Engineer: The target is an archaeal 3,4-dihydroxy-2-butanone 4-phosphate synthase: MSDRPSTILSDAVLSLRQGRFVLIHDFDRRENETDMVIVAQHVTPDHVRAMRKDAGGLICVAIRFDIADKLGLPYMPDILKLASKEYPNLSELINSQASYGRSAFSISVNHRETFTGITDIDRATTIREIAKLCNLAMKGLDGVKDRFAKSFRSPGHVQLLIASEGLISERNGHTELSVYLAQLAGLIPVTVICEMLDDETHKSLLTPSAKEYAKKHHMPFVDGHDIESYFRAHMKGLV

The starting binder is a nanobody, numbered sequentially along its chain: QVQLVESGGGLVQPGRSLRLSCAASGYTISNLGLAWYRQAPGKQRELVASIFPGDYTQYADSVKGRFTISRDNGKNTVYLQMNSLKPEDTAVYYCNVLVFDYWGQGTQVTVSS

Predicted structure:
């Protein structure tokens, strides 16, 4: 009773706190995709395996804006813009990304202690070390930019994403949705997200099938509309 | 068993300061999303400030620059420092653990014009 959550998001928040997956569907009119989501601080090789086998999408680490800023992490379009001084054709590539607003993509990394960087063990290591460094950055450790540069290599096999500073008020992709849930859960606001694909159709896994997966594996399923509604009610004081 | 207890309210003149405290018992609130809300007579409850991991804070526009939310995880307590108080700040102030339905009983702040 005393610890029972009272909002539509409470099961998802509790699942994340326990180191378990949550499924997040964004929006029918956006990507209309469901991602497997877990907080980076709890990731194990078994979690990476589950995402690889059951989701099959791109395994990305989403980082809250203020933490990414402390690490000196740039958006990839900004890097490409600088590179276009030498490679002018790159300017046209970054102009075509307007469909869903600005891309959340930053750089990809491997932790320097990994071997190939791609295995379940290596990706779990990279993900956990990102979460550890982000926690130190969040707590005000001096020299985090230098530590990031000396601990990781780029490019790598773990794609980093930067959540927008305004979160859902600015952008409402899985990046922002998952980071918002992690901060509500009182966790390091660094998440791992991976798109769920359909082995038979070769397309995104449809929502009814994603819900069936969630039920079978005892995972919460959260719709992006529910997360957005909670965010907006909170900002307006309606709780 | 879970209790949130607000304190520090009172009657003050415009331009003065108050510091509100919200102590939790029966539940560890460290790192959870926490918020201060206020409700004036006849009005809906409104967000004043929220705090998230890493002392990542958000404020209502009406209090930005005047109010500061903070926490002390060791004391299981969240604070609201209210500076440059205005008559419009008169309300009952509540603390809340976000996502969960745990509310304090509130503390009255009255700013006399």
């Amino acid at each position: 009773m005393s610890d029972r959550p009272s909002t539509i998001l409470s099961d998802a928040v509790l699942s994340l706190r326990q180191g378990r997956f949550v499924l997040i569907h964004d929006f029918d009119r956006r990507e209309n995709e469901t991602d497997m989501v877990i907080v980076a601080q709890h990731v194990t090789p078994d979690h990476v395996r589950a995402m690889r086998k059951d989701a099959g999408g791109l395994i990305c680490v989403a980082i809250r804006f203020d933490i990414a800023d402390k690490l000196g992490l740039p958006y990839m379009p900004d890097i490409l813009k600088l590179a276009s001084k030498e490679y002018p054709n790159l300017s046209e590539l970054i102009n075509s990304q307007a469909s869903y607003g600005r891309s959340a993509f930053s750089i990809s990394v491997n932790h320097r202690e990994t071997f190939t960087g791609i295995t379940d063990i290596d990706r779990a290591t990279t993900i956990r070390e990102i979460a550890k460094l982000c926690n130190l950055a969040m707590k005000g450790l001096d020299g985090v930019k230098d530590r990031f540069a000396k601990s990781f290599r780029s490019p790598g096999h773990v794609q980093l994403l930067i959540a927008s500073e305004g979160l859902i008020s600015e952008r409402n992709g899985h990046t922002e949705l998952s980071v918002y849930l992690a901060q509500l859960a009182g966790l390091i606001p660094v998440t791992v997200i991976c798109e769920m694909l359909d082995d038979e159709t070769h397309k995104s896994l449809l929502t009814p099938s994603a819900k069936e997966y969630a039920k079978k594996h005892h995972m919460p399923f959260v719709d992006g509309h529910d997360i957005e509604s909670y965010f907006r009610a909170h900002m307006k004081g309606l709780v | 068993q879970v209790q949130l207890v607000e304190s520090g309210g009172g009657l003050v003149q415009p331009g003065r300061s108050l510091r509100l405290s919200c102590a939790a018992s029966g539940y560890t609130i460290s790192n959870l999303g926490l918020a201060w809300y206020r409700q004036a007579p006849g009005k809906q409850r409104e967000l004043v400030a929220s705090i998230f991991p890493g002392d990542y804070t958000q404020y209502a526009d009406s209090v930005k620059g005047r109010f500061t939310i903070s926490r002390d995880n060791g004391k299981n307590t969240v604070y609201l420092q209210m500076n440059s108080l205005k008559p419009e700040d008169t309300a009952v102030y509540y603390c809340n653990v976000l996502v969960f339905d745990y509310w304090g009983q509130g503390t009255q702040v009255t700013v006399s014009s």

Analyst: All structures and binding outcomes here are computed predictions, not measurements.

Engineer: What does P53→Y do in the binder's CDR2?

Analyst: P53 touches target M138, Q183 and G186 and makes a backbone hydrogen bond to R64. The variant is a better predicted binder and becomes the parent. Tyrosine hydrogen-bonds to target N135 and lies against M138, G186, L187 and I188. Binder V99 gains a backbone bond with target T7, while binder Y56 loses its bond to target E165. The larger ring probably covers this mostly nonpolar patch more fully.

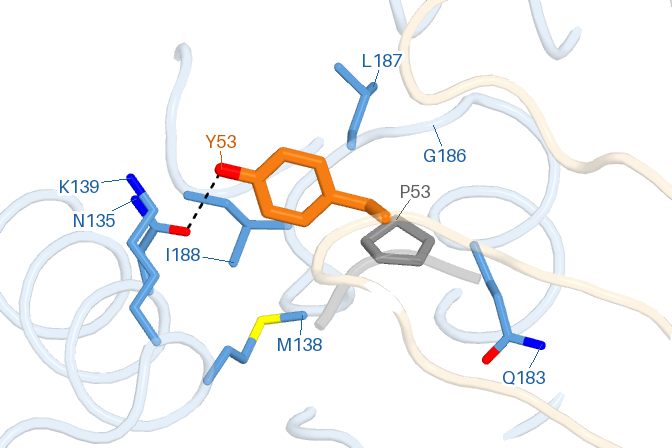
P53→Y, with the old side chain gray, the new one orange and target residues, including N135, M138 and I188, blue. Dashes in these pictures mark polar contacts in a single prediction; the discussion ignores those that don't recur across predictions.

Engineer: And G54→I next door?

Analyst: G54 only grazes target M138. Isoleucine makes a far poorer predicted binder. It reaches target M138 and K139, but binder V99 loses its new backbone bond. A bulky, branched residue may shift the loop's seating.

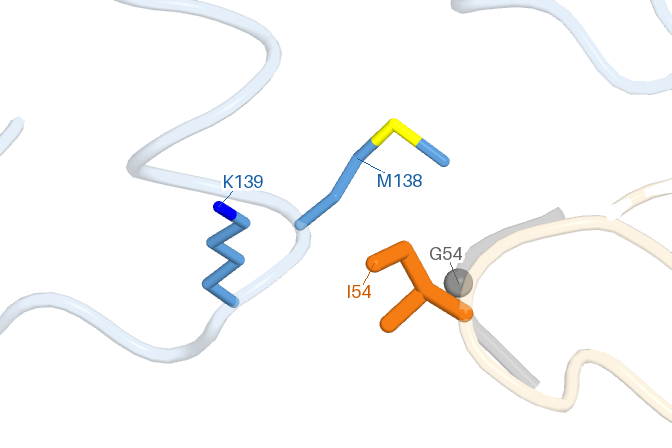
G54→I beside target M138 and K139.

Engineer: What about G33→P in CDR1?

Analyst: G33 hardly reaches target L184. This is a better predicted binder, so the parent now carries P33 and Y53. Proline rests on target L184 and binder W103 gains contact with target V239, though binder N31 and Y56 leave target G186 and Q183, respectively. Proline may fill a small gap while stiffening the loop.

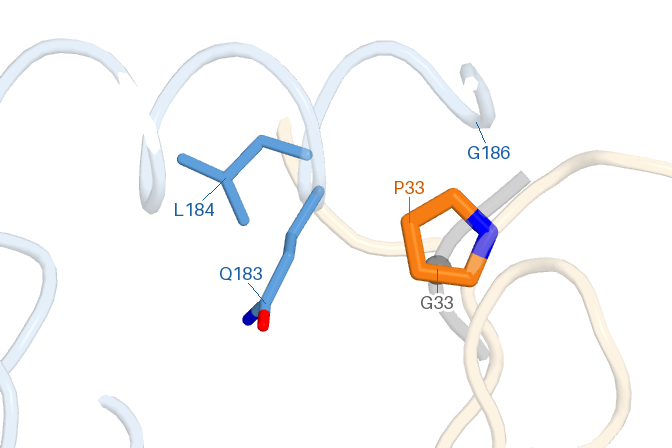
G33→P near target Q183, L184 and G186.

Engineer: How does F52→L fare?

Analyst: F52, in CDR2, leans on target Q183. The swap gives a much poorer predicted binder. Leucine scarcely meets Q183, and binder L47, S50 and W103 lose contacts near the target's C-terminus. The aromatic ring may brace that whole side.

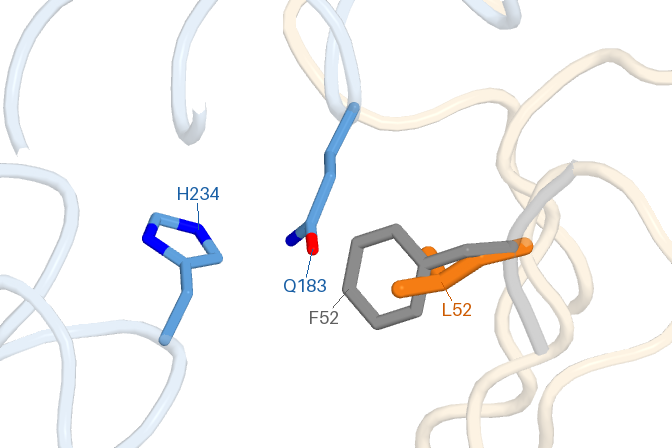
F52→L with target Q183 and H234.

Engineer: What happens with G54→A and F100→D together?

Analyst: G54 skims target M138, while F100, in CDR3, covers target S10, V13 and L14. Together they yield a better predicted binder, which becomes the parent. Alanine settles against M138, and aspartate forms a salt bridge with target R17. Either could help, but neither swap is tested alone.

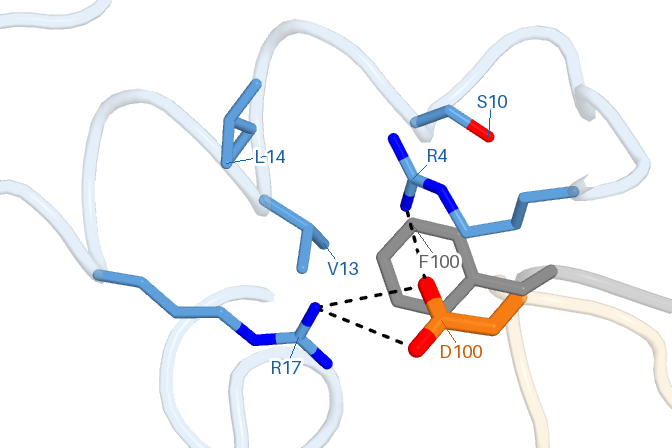
F100→D among target S10, V13, L14 and R17.

Engineer: And L32→E in CDR1?

Analyst: L32 has only glancing contact with target R17, A185 and G186. The result is a far poorer predicted binder. Glutamate pairs with R17, yet binder V99 loses its backbone bond to target T7. Perhaps leucine supports the loop's shape, or a second acid near binder D100 is unfavorable.

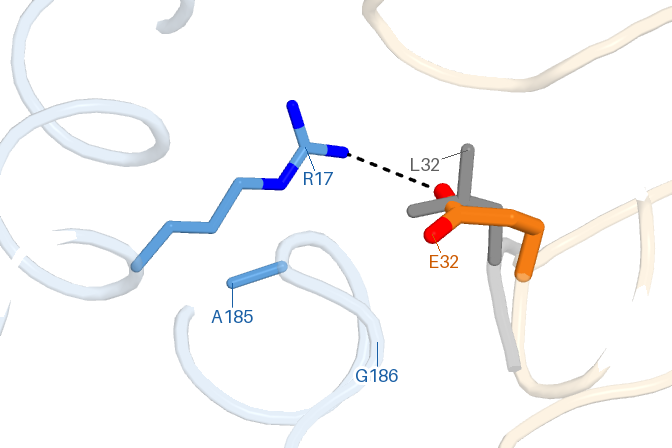
L32→E near target R17, A185 and G186.

Engineer: What does F52→Y change?

Analyst: The parent's ring sits against target Q183. The variant is neither a better nor a poorer predicted binder, so F52 stays. Tyrosine keeps that contact, suggesting that the ring matters and the hydroxyl adds little.

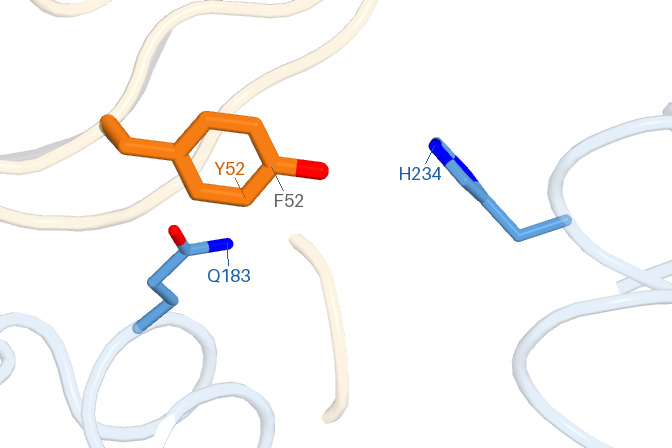
F52→Y beside target Q183 and H234.

Engineer: How about S50→Y, also in CDR2?

Analyst: S50 lightly touches target H234. With tyrosine, the design is a much poorer predicted binder, despite a hydrogen bond to target Q183 and contact with M235. Those contacts don't explain the drop.

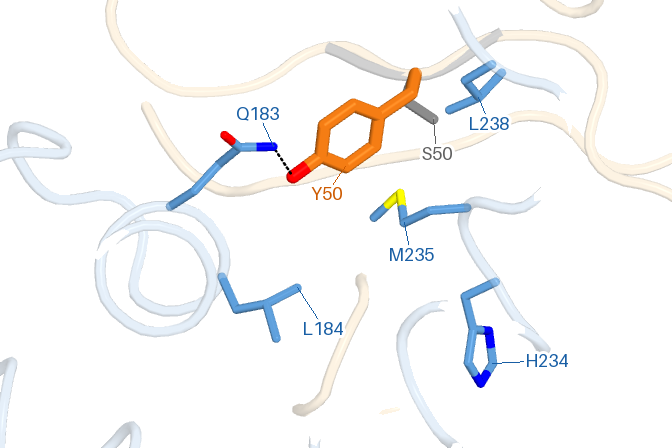
S50→Y among target Q183, H234 and M235.

Engineer: Suppose Y53→I comes with D100→W?

Analyst: Y53 bonds to target N135 and covers the M138 patch, and D100 pairs with target R17. That combination is a far poorer predicted binder. Isoleucine touches target M138, L187 and P189, and tryptophan meets M1, V13 and R17. Both polar links disappear, as does binder V99's bond to target T7, but the cost cannot be assigned to either swap.

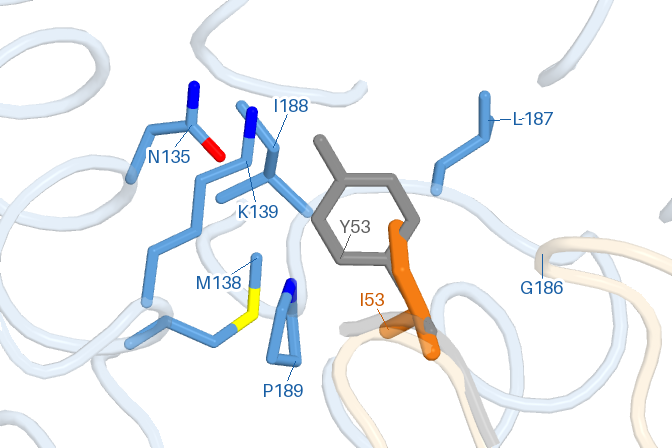
Y53→I with target N135, M138, L187 and P189.

Engineer: What about L98→N in CDR3?

Analyst: L98 nestles against target L184 and H234. Asparagine makes a much poorer predicted binder. No reliable bound arrangement emerges, so its contacts are unknown. A polar amide probably cannot replace leucine's hydrophobic packing.

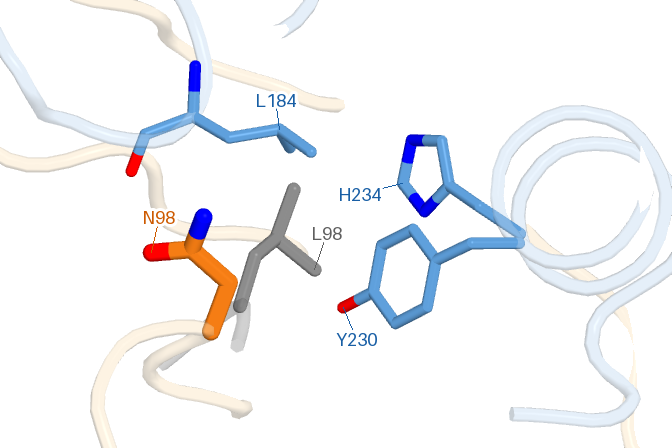
L98→N laid onto the parent's pose, near target L184, Y230 and H234.

Engineer: And V99→N with D101→L?

Analyst: V99 contacts target S10, V13, L184 and Y230, with backbone bonds to T7 and Y230. Binder D101 rests on T7. This pair is a far poorer predicted binder. Asparagine still bonds to T7 and Y230 but loses valine's packing, leucine touches target P5 and T7, and binder D100 loses its salt bridge. The lost hydrophobic contact is a plausible cause, though neither swap is isolated.

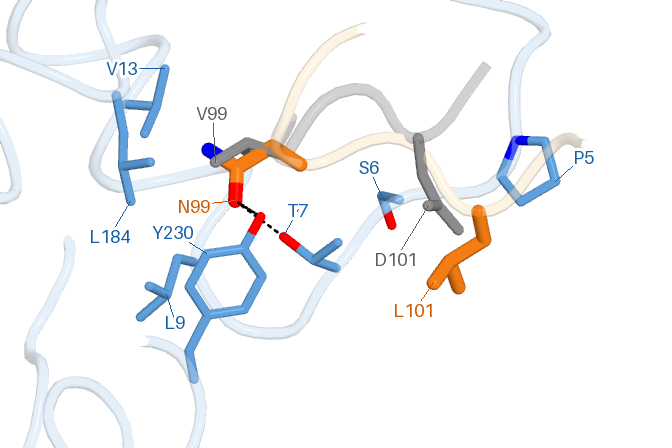
V99→N and D101→L among target P5, T7, V13, L184 and Y230.

Engineer: How do Y53→F and Y102→K fare together?

Analyst: Y53 hydrogen-bonds to target N135, and Y102, in CDR3, lies along target R4 and P5. A much poorer predicted binder results. Phenylalanine keeps the nonpolar patch but leaves N135, lysine finds no stable partner, and binder V99 loses its bond to target T7. Either swap could be responsible.

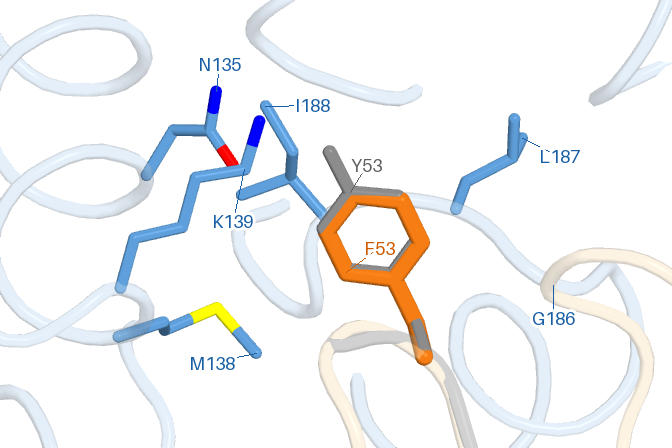
Y53→F near target N135, M138, L187 and I188.

Engineer: What about Y53→W alone?

Analyst: Tyrosine spans target N135, M138 and G186 through I188. Tryptophan gives a poorer predicted binder. It covers similar ground and reaches target P189, but lacks the N135 hydrogen bond, while binder V99 loses its links to target T7 and S10. Tyrosine's size and hydroxyl seem to fit better.

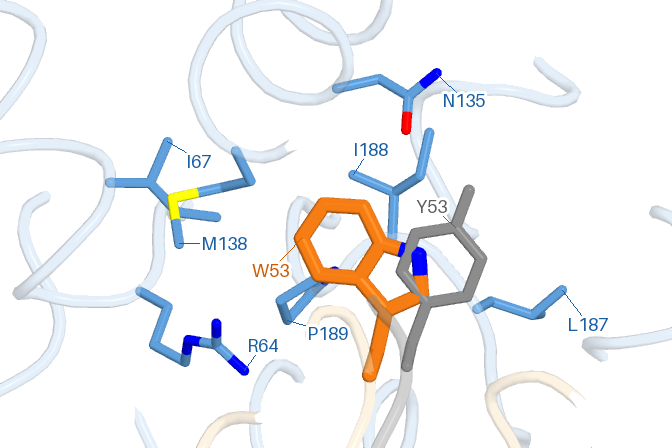
Y53→W with target N135, M138, I188 and P189.

Engineer: And D100→T with D101→Q?

Analyst: D100 pairs with target R17, and D101 touches target T7. The variant is about as good a predicted binder as the parent, which stays. Threonine only brushes target S6, and glutamine skims R4, S6 and T7. The salt bridge therefore appears dispensable.

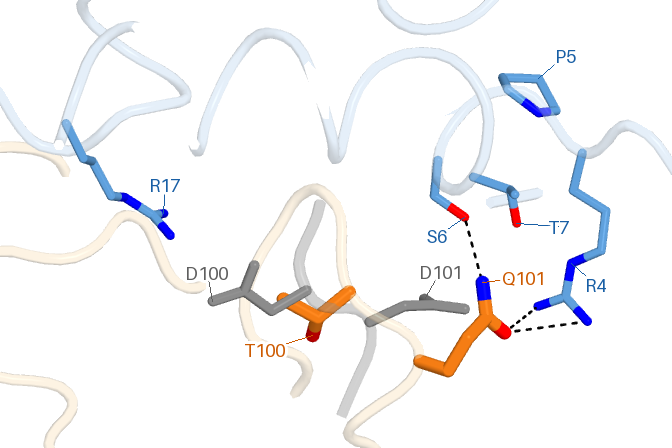
D100→T and D101→Q near target R4, S6, T7 and R17.

Engineer: What does L98→F do?

Analyst: Leucine sits against target L184 and H234. This swap produces a poorer predicted binder. Phenylalanine meets the same residues, so the contacts offer no explanation, though the ring's shape may fit less well.

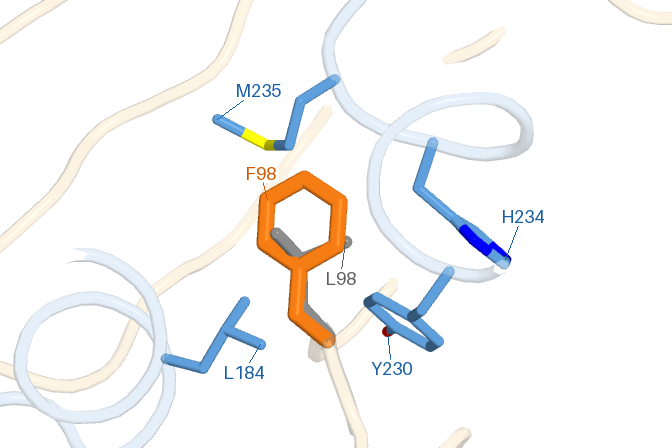
L98→F beside target L184, Y230 and H234.

Engineer: And A54→Y?

Analyst: A54 rests on target M138. The variant is a poorer predicted binder. Tyrosine adds contact with target K139, but binder Y53 no longer packs against target N135. As with isoleucine, bulk here seems to disturb other contacts.

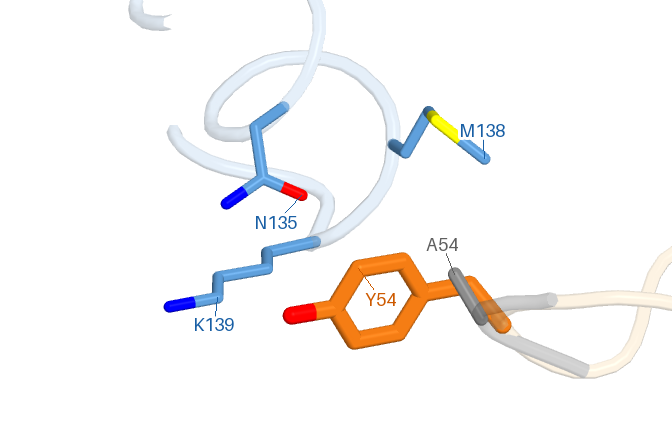
A54→Y with target N135, M138 and K139.

Engineer: Which design comes out best overall?

Analyst: The parent carrying G33→P, P53→Y, G54→A and F100→D is a far better predicted binder than the start, with a confidently modelled interface: QVQLVESGGGLVQPGRSLRLSCAASGYTISNLPLAWYRQAPGKQRELVASIFYADYTQYADSVKGRFTISRDNGKNTVYLQMNSLKPEDTAVYYCNVLVDDYWGQGTQVTVSS

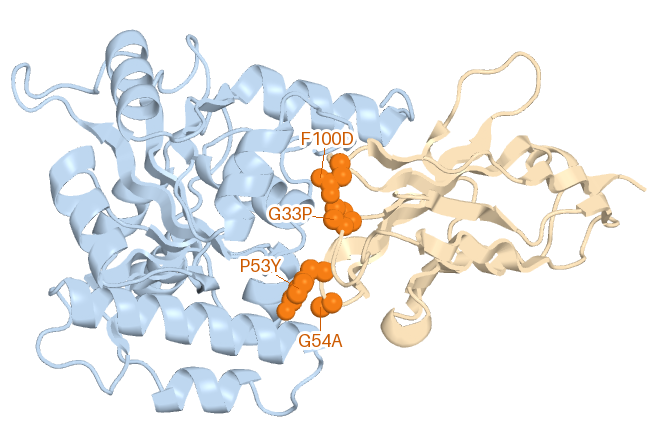
The final complex, with the target pale blue, the binder pale orange and side chains that differ from the start as orange spheres.

Engineer: What does this target want from a binder?

Analyst: The predictions favor compact hydrophobic residues around target L184: binder P33, L98 and probably V99, whose backbone bonds to target T7 and Y230. In CDR2, they favor phenylalanine or tyrosine at 52 against target Q183, tyrosine at 53 for target N135 and the M138 patch, and a small residue at 54. The binder's framework residues Y37, R45, L47 and W103 hold the target's C-terminal end, and binder Y56 meets target R64 and D66, though no swap tests them. Binder Y102 covers target R4 and P5, while positions 100 and 101 accept acidic or neutral polar residues.

On the binder, the predictions disfavor bulk at 50 and 54, leucine at 52, tryptophan at 53, glutamate at 32, and asparagine or phenylalanine at 98. Extra contacts alone are no guarantee, since several poorer predicted binders gain them while losing a backbone bond between binder V99 and target T7.